# Nanobody design against a bacterial methyltransferase

Target, S-adenosyl-L-methionine-dependent methyltransferase (bacterial, possibly one domain of the protein): MNKQNQNIQAIGGHILDLYLLASFKFKNPHSYTKFRQIKSLKKRTNASVFVETGTYLGVTTKRCAPIFNQVYTIELDKELAELAKSFLSNNKNVEVLQGDALKVLPQLLKREEINDALVFLDGHFSGGITACGEIPEPGIEEIKILAQHKHKIRCIVVDDFRSFGTESSFPTKFELLKAAEEYFHDYEITVHLDQLIIVK

Starting nanobody, numbered sequentially along the chain: DVQLVESGGGVVQPGGSLRLSCVASGYSVIENVNGWYRQAPGKEREKVAHIFFGDTTDYADSAKGRFTISRDESKNTVYLQMNSLRPEDTAAYYCRAYVPSRGSFYWGQGTLVTVSS

All structures and binding effects described here were computed, and none has been measured in the laboratory.

1. The starting design served as the first template, the design that each new variant is compared with. Trial 1 combined phenylalanine 52 to tyrosine, in CDR2, with tyrosine 98 to glycine, in CDR3. Phe52 rested against the target's Leu83, Ser86 and Phe87. Tyr98 lay against the target's Tyr56, Leu57, Leu80 and Leu83 and formed a hydrogen bond with Tyr56. The double mutant scored far below the template, which was kept. The model did not settle on a reliable placement, so no new contacts can be read. Glycine has no side chain to replace what Tyr98 supplied, which probably hurt, but the trial cannot separate that loss from the change at 52.

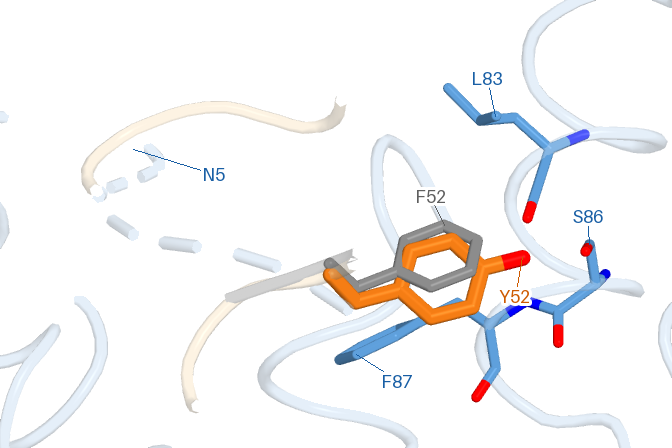
Close-up of phenylalanine 52 to tyrosine (old side chain gray, new one orange, target residues blue), laid onto the earlier design's pose, with the target's Asn5, Leu83, Ser86 and Phe87. The close-ups each come from a single predicted structure, whose polar contacts are dashed; the text follows the consensus of the predictions, so the two can differ.

2. Trial 2 paired glycine 54 to glutamate, in CDR2, with phenylalanine 105 to leucine, in CDR3. Gly54 had no lasting contact with the target, while Phe105 sat against the target's Glu79, Leu80 and Leu83. Predicted binding was greatly reduced, and the template stayed the same. Again the modelled complex was too uncertain to show what Glu54 or Leu105 touched. Leucine is greasy but lacks an aromatic ring, a possible reason for the drop, though Glu54 may have contributed.

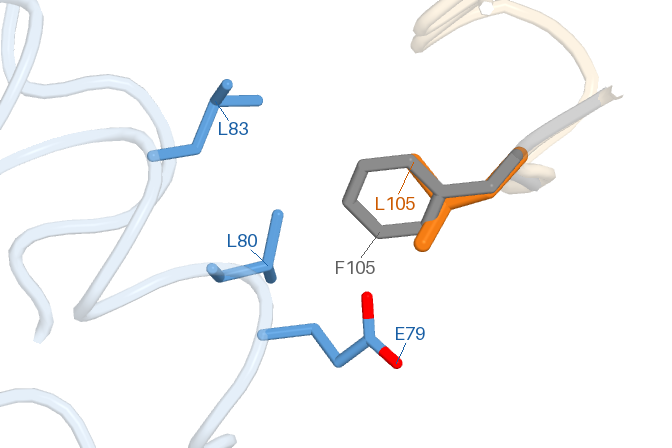
Close-up of phenylalanine 105 to leucine, laid onto the earlier design's pose, with the target's Glu79, Leu80 and Leu83.

3. In trial 3, phenylalanine 105 to leucine came with a different partner, glutamate 31 to glycine in CDR1. Glu31 only grazed the target's Phe24, and Phe105 had the same three neighbors as before. This pair, too, was predicted to bind much worse than the template and was not carried forward. No trustworthy pose emerged, so the contacts offer no explanation. Leu105 was common to both failed pairs, which makes it a suspect, but neither trial tested it alone.

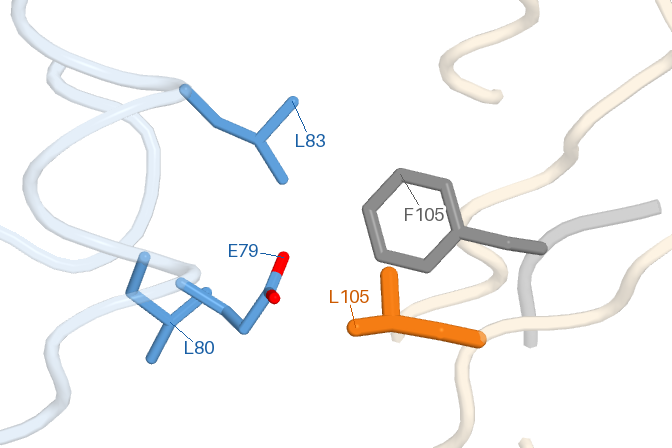
Close-up of phenylalanine 105 to leucine, with the target's Glu79, Leu80 and Leu83.

4. Trial 4 joined glycine 54 to aspartate with tyrosine 98 to phenylalanine. Gly54 still made no lasting contact, and Tyr98 had its hydrogen bond to the target's Tyr56 along with its contacts to Tyr56, Leu57, Leu80 and Leu83. The pair scored above the template and became the new one. The binding pose shifted. Asp54 formed a salt bridge with the target's Lys62 and touched Phe87, and the binder's Thr56 gained a hydrogen bond to Lys62. Phe98 gave up the hydrogen bond but kept its four neighbors and added Ile129. The attraction between Asp54 and the positive charge of Lys62 may have helped, although the two mutations were not tested apart.

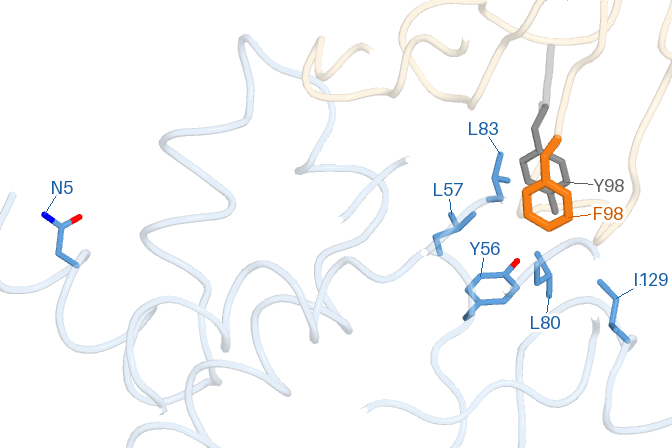
Close-up of tyrosine 98 to phenylalanine, with the target's Asn5, Tyr56, Leu57, Leu80, Leu83 and Ile129.

5. Trial 5 changed two CDR2 residues: phenylalanine 52 to isoleucine and threonine 56 to glutamate. Phe52 was in contact with the target's Leu83, Ser86 and Phe87, and Thr56 touched Phe87 while hydrogen bonding to Lys62. The modelled interaction became far weaker, so the template was retained. The placement was unreliable, and nothing can be said about the new side chains' contacts. Ile52 is smaller than phenylalanine and has no ring, which may have left the greasy contact poorly filled, but the effect of Glu56 is mixed in.

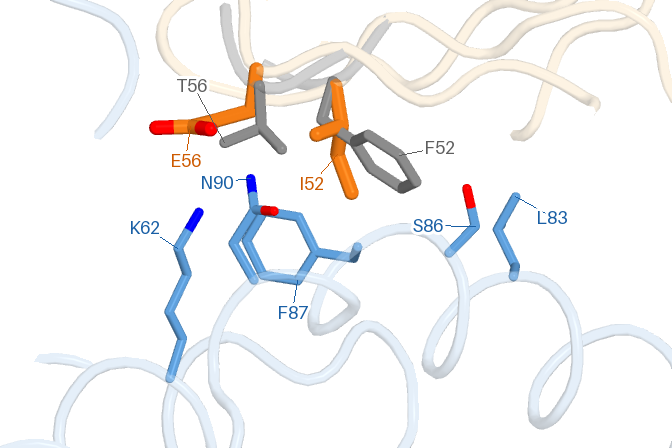
Close-up of phenylalanine 52 to isoleucine and threonine 56 to glutamate, laid onto the earlier design's pose, with the target's Lys62, Leu83, Ser86, Phe87 and Asn90.

6. Trial 6 made a single mutation, phenylalanine 105 to asparagine. The phenylalanine lay against the target's Glu79, Leu80 and Leu83. The variant was predicted to bind far worse, and the template did not change. Asn105 kept only a marginal touch on Glu79, and the pose moved. Elsewhere, the binder's His50 lost its hydrogen bond to the target's Ser86, and Phe98 lost its contact with Tyr56. Asparagine is small and polar, so it was probably a poor substitute for an aromatic ring beside two leucines.

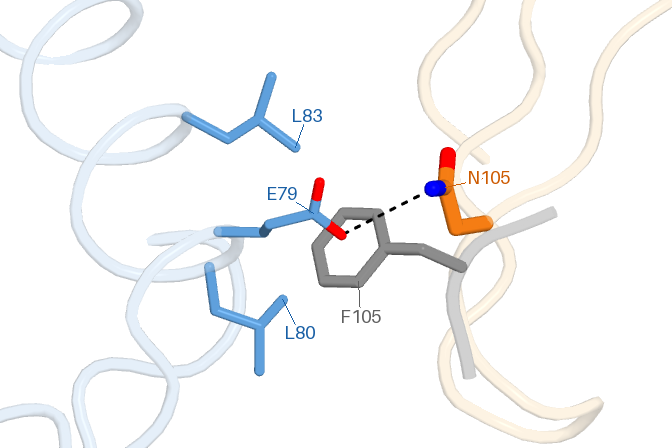
Close-up of phenylalanine 105 to asparagine, with the target's Glu79, Leu80 and Leu83.

7. Trial 7 combined glutamate 31 to aspartate with phenylalanine 98 to methionine. In this template Glu31 formed a salt bridge with the target's Lys27, and Phe98 contacted Tyr56, Leu57, Leu80, Leu83 and Ile129. The double mutant scored far below the template and was dropped. Asp31 held no lasting contact. Met98 still reached Tyr56, Leu57 and Leu83 but not Leu80 or Ile129, and the hydrogen bond between the binder's His50 and the target's Ser86 was gone. Methionine is greasy but not aromatic, which may explain the thinner contact. The share due to Asp31 is not resolved here.

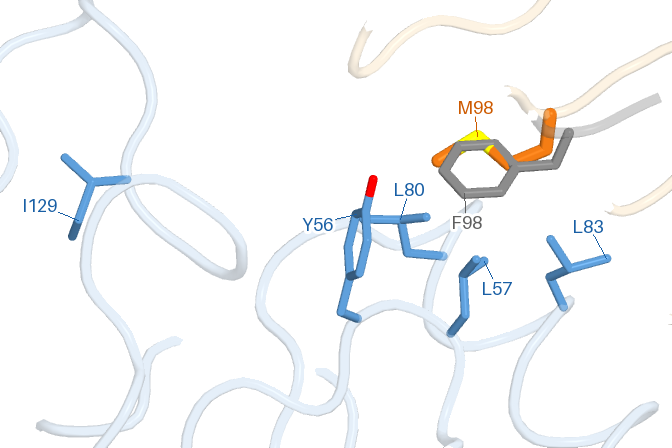
Close-up of phenylalanine 98 to methionine, with the target's Tyr56, Leu57, Leu80, Leu83 and Ile129.

8. Trial 8 brought together aspartate 54 to isoleucine and phenylalanine 98 to lysine. Asp54 held the salt bridge to the target's Lys62 and touched Phe87, while Phe98 had the same five neighbors as in the previous trial. The pair was predicted to weaken binding severely, leaving the template in place. With no dependable pose, the new contacts are unknown. Lys98 would put a positive charge where an aromatic ring had met mostly greasy residues, a likely handicap. Losing the negative charge at 54 could also have mattered.

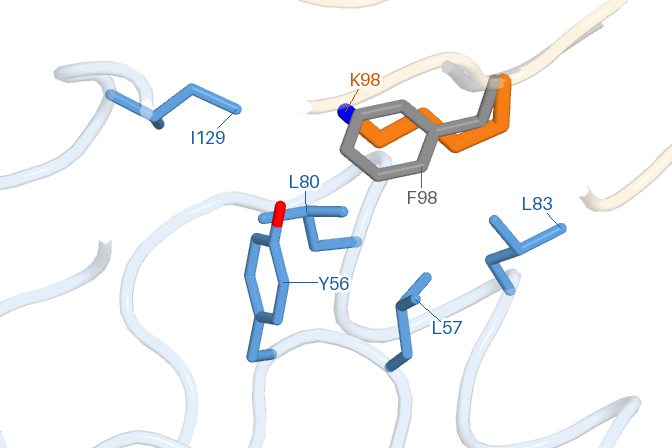
Close-up of phenylalanine 98 to lysine, laid onto the earlier design's pose, with the target's Tyr56, Leu57, Leu80, Leu83 and Ile129.

9. Trial 9 tested phenylalanine 105 to serine alone, again replacing the ring set against the target's Glu79, Leu80 and Leu83. Predicted binding fell far below that of the template, which was kept. Ser105 left all three residues and met Ile129 instead. The binder's Val33 gained contact with the target's Leu57, and its Tyr37 gained a hydrogen bond to Glu79. However, His50 lost its hydrogen bond to Ser86, Thr56 lost the one to Lys62, and Asp54 no longer touched Phe87. Serine is probably too small and polar to fill the space left by phenylalanine, and the new contacts did not make up for it.

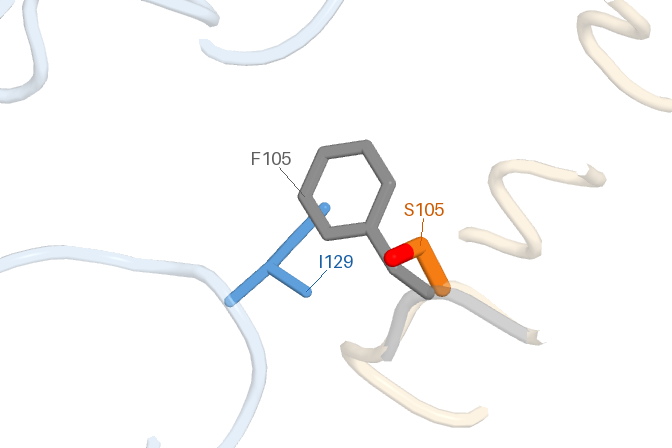
Close-up of phenylalanine 105 to serine, with the old binder laid onto the new pose and the target's Ile129 drawn.

10. Trial 10 made one mutation in CDR2, phenylalanine 53 to histidine. Phe53 rested against the target's Val59 and Phe87. The change was predicted to make binding much worse, and the template stood. His53 touched the same two residues, so the listed contacts do not account for the size of the drop. One possible reason is that histidine, though also aromatic, is more polar and less at home against valine and phenylalanine.

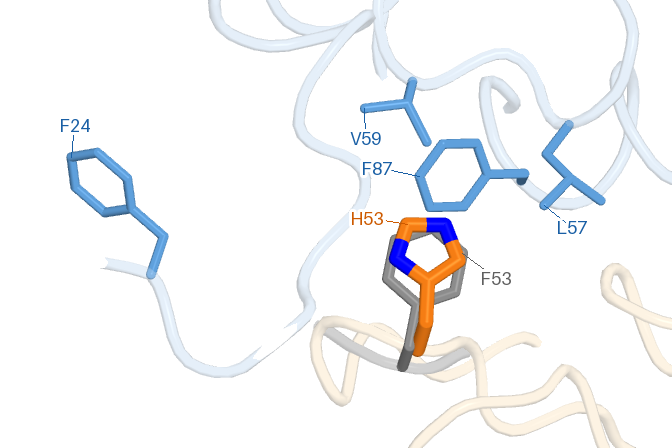
Close-up of phenylalanine 53 to histidine, with the target's Phe24, Leu57, Val59 and Phe87.

11. Trial 11 paired threonine 56 to isoleucine with glycine 103 to aspartate, in CDR3. Thr56 hydrogen bonded to the target's Lys62 and touched Phe87, while Gly103 had only slight contact with Ile129. Predicted binding was about unchanged, and the pair was not carried forward. Ile56 lay against Lys62 and Phe87. Asp103 gained hydrogen bonds to Tyr56 and Thr130 and to the backbone of Ile129 and Thr130, a backbone-to-backbone hydrogen bond with Ile129, and contact with Gly128. Meanwhile, Asp54 lost both its salt bridge to Lys62 and its contact with Phe87, and Phe53 lost Phe87. The gains and losses may have roughly cancelled out.

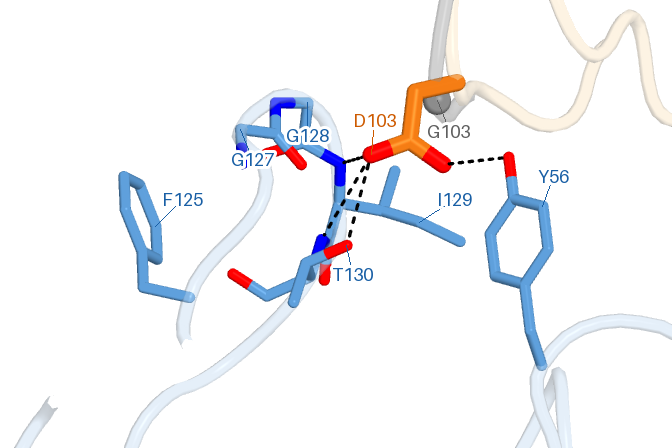
Close-up of glycine 103 to aspartate, with the target's Tyr56, Phe125, Gly127, Gly128, Ile129 and Thr130.

12. Trial 12 combined glutamate 31 to aspartate with phenylalanine 98 to tyrosine. Glu31 had its salt bridge to the target's Lys27, and Phe98 its contacts with Tyr56, Leu57, Leu80, Leu83 and Ile129. The modelled interaction got stronger, and both mutations entered the template. Asp31 again had no lasting contact. Tyr98 kept all five neighbors and added a hydrogen bond to the target's Tyr56. That extra polar contact, made without giving up the ring, may have helped, though the pair does not isolate it. Trial 7 carried the same Asp31 on the same template, so the wide gap between the two trials comes down to tyrosine against methionine at 98.

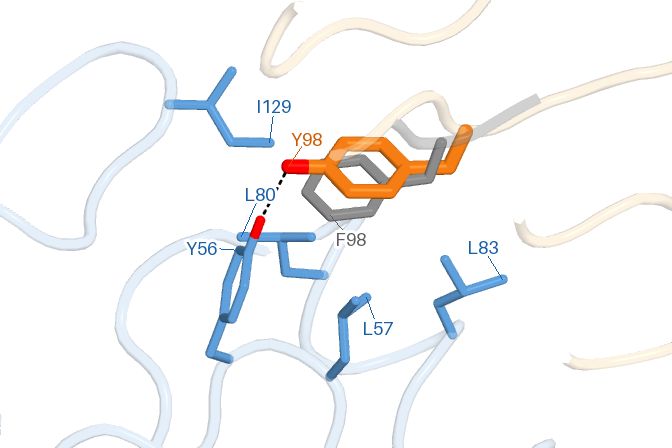
Close-up of phenylalanine 98 to tyrosine, with the target's Tyr56, Leu57, Leu80, Leu83 and Ile129.

13. Trial 13 made a single CDR3 mutation, proline 100 to isoleucine. Pro100 touched the target's Leu57. The variant was predicted to bind better than the template and replaced it. Ile100 contacted the same leucine, so the contacts alone do not explain the gain. Isoleucine's larger greasy side chain may simply suit that neighbor better.

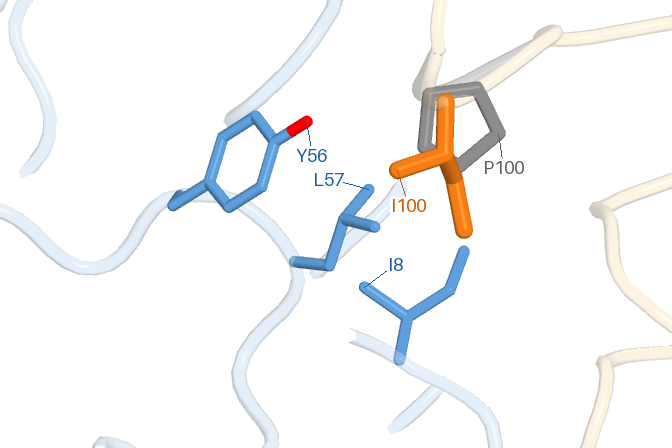
Close-up of proline 100 to isoleucine, with the old binder laid onto the new pose and the target's Ile8, Tyr56 and Leu57 drawn.

14. Trial 14 joined tyrosine 27 to phenylalanine, in CDR1, with tyrosine 98 to aspartate. Tyr27 had no lasting contact with the target. Tyr98 held its hydrogen bond to the target's Tyr56 and lay against Tyr56, Leu57, Leu80 and Leu83. The pair scored far below the template and went no further. The model gave no reliable arrangement to inspect. A negative charge in place of a ring among these largely greasy residues is a plausible cause, but Phe27 was changed at the same time.

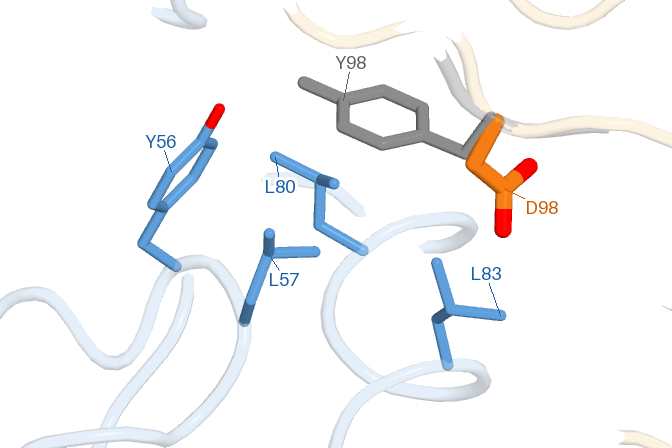
Close-up of tyrosine 98 to aspartate, laid onto the earlier design's pose, with the target's Tyr56, Leu57, Leu80 and Leu83.

15. Trial 15 combined threonine 56 to isoleucine with phenylalanine 105 to methionine. Thr56 hydrogen bonded to the target's Lys62 and touched Phe87, and Phe105 lay against Glu79 and Leu83. Predicted binding was sharply reduced, and the template was left as it was. Ile56 contacted Lys62 and Phe87, and Met105 reached the same two residues as the phenylalanine, but the pose shifted. The binder's Tyr37 and Arg96 gained a hydrogen bond and a salt bridge, respectively, with the target's Glu82. Val33 lost Leu83, and Asp54 lost Lys62 and Phe87. Methionine's lack of a ring may have mattered, although Ile56 was present too.

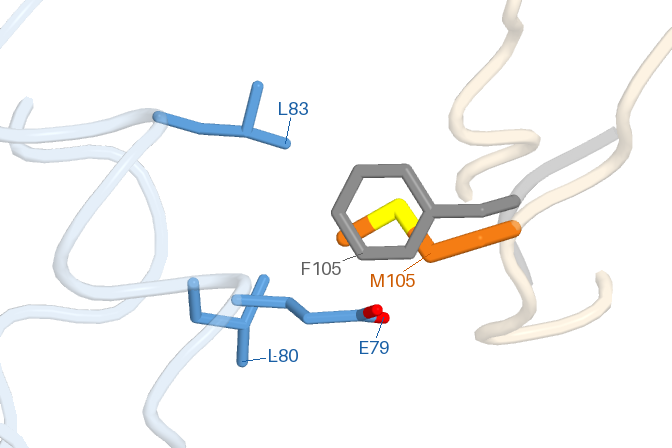
Close-up of phenylalanine 105 to methionine, with the target's Glu79, Leu80 and Leu83.

The best design overall was the template from trial 13. It differs from the start by glutamate 31 to aspartate, glycine 54 to aspartate and proline 100 to isoleucine, with position 98 back to its original tyrosine. It is predicted to bind far better than the starting design.

Final design: DVQLVESGGGVVQPGGSLRLSCVASGYSVIDNVNGWYRQAPGKEREKVAHIFFDDTTDYADSAKGRFTISRDESKNTVYLQMNSLRPEDTAAYYCRAYVISRGSFYWGQGTLVTVSS

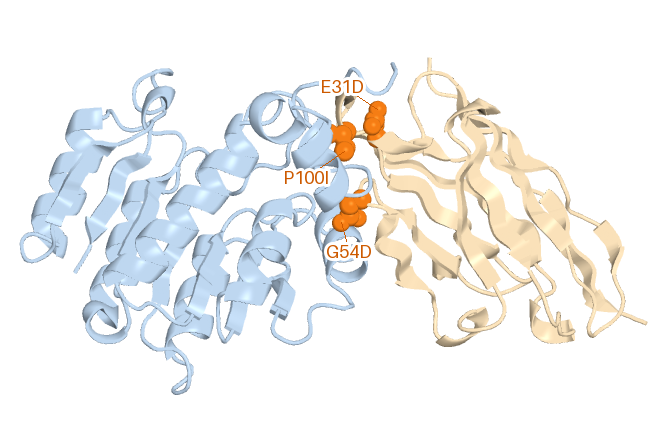
The whole final complex, with the target pale blue, the binder pale orange and the side chains that differ from the start shown as orange spheres.

## What this target wants from a binder

The predictions favor a binder that covers the target's greasy patch (Leu57, Val59, Leu80, Leu83 and Phe87) with aromatic side chains and meets the polar residues around it. The clearest case is position 105, where phenylalanine is favored: asparagine and serine each failed alone, and leucine and methionine failed in pairs. At 98, tyrosine suits both the greasy neighbors and the target's Tyr56. Phenylalanine also appeared in an improved design, whereas glycine, lysine, aspartate and methionine are best avoided, with some doubt because each came with a second mutation. Phenylalanine is favored over histidine at 53. It is also the safer choice at 52, where the tyrosine and isoleucine variants were never tested alone.

At 54, aspartate can pair with the target's Lys62. It arrived in an improved pair, but the salt bridge vanished in trial 11 with little change in predicted binding, so it may not be essential. Threonine at 56 can hydrogen bond to Lys62. Isoleucine there was tolerated in one pair and failed in another, and glutamate failed alongside a change at 52. Isoleucine at 100 is supported by a single-mutation trial. Aspartate at 31 is compatible with a strong design, but its own effect is unknown.

In the final model, Val33 touches Leu83, His50 and Asp58 hydrogen bond to Ser86, Asp58 also bonds to Ser89, and Arg96 forms a salt bridge with Glu79. None of these four binder residues was mutated, so keeping them is a cautious choice rather than a tested rule.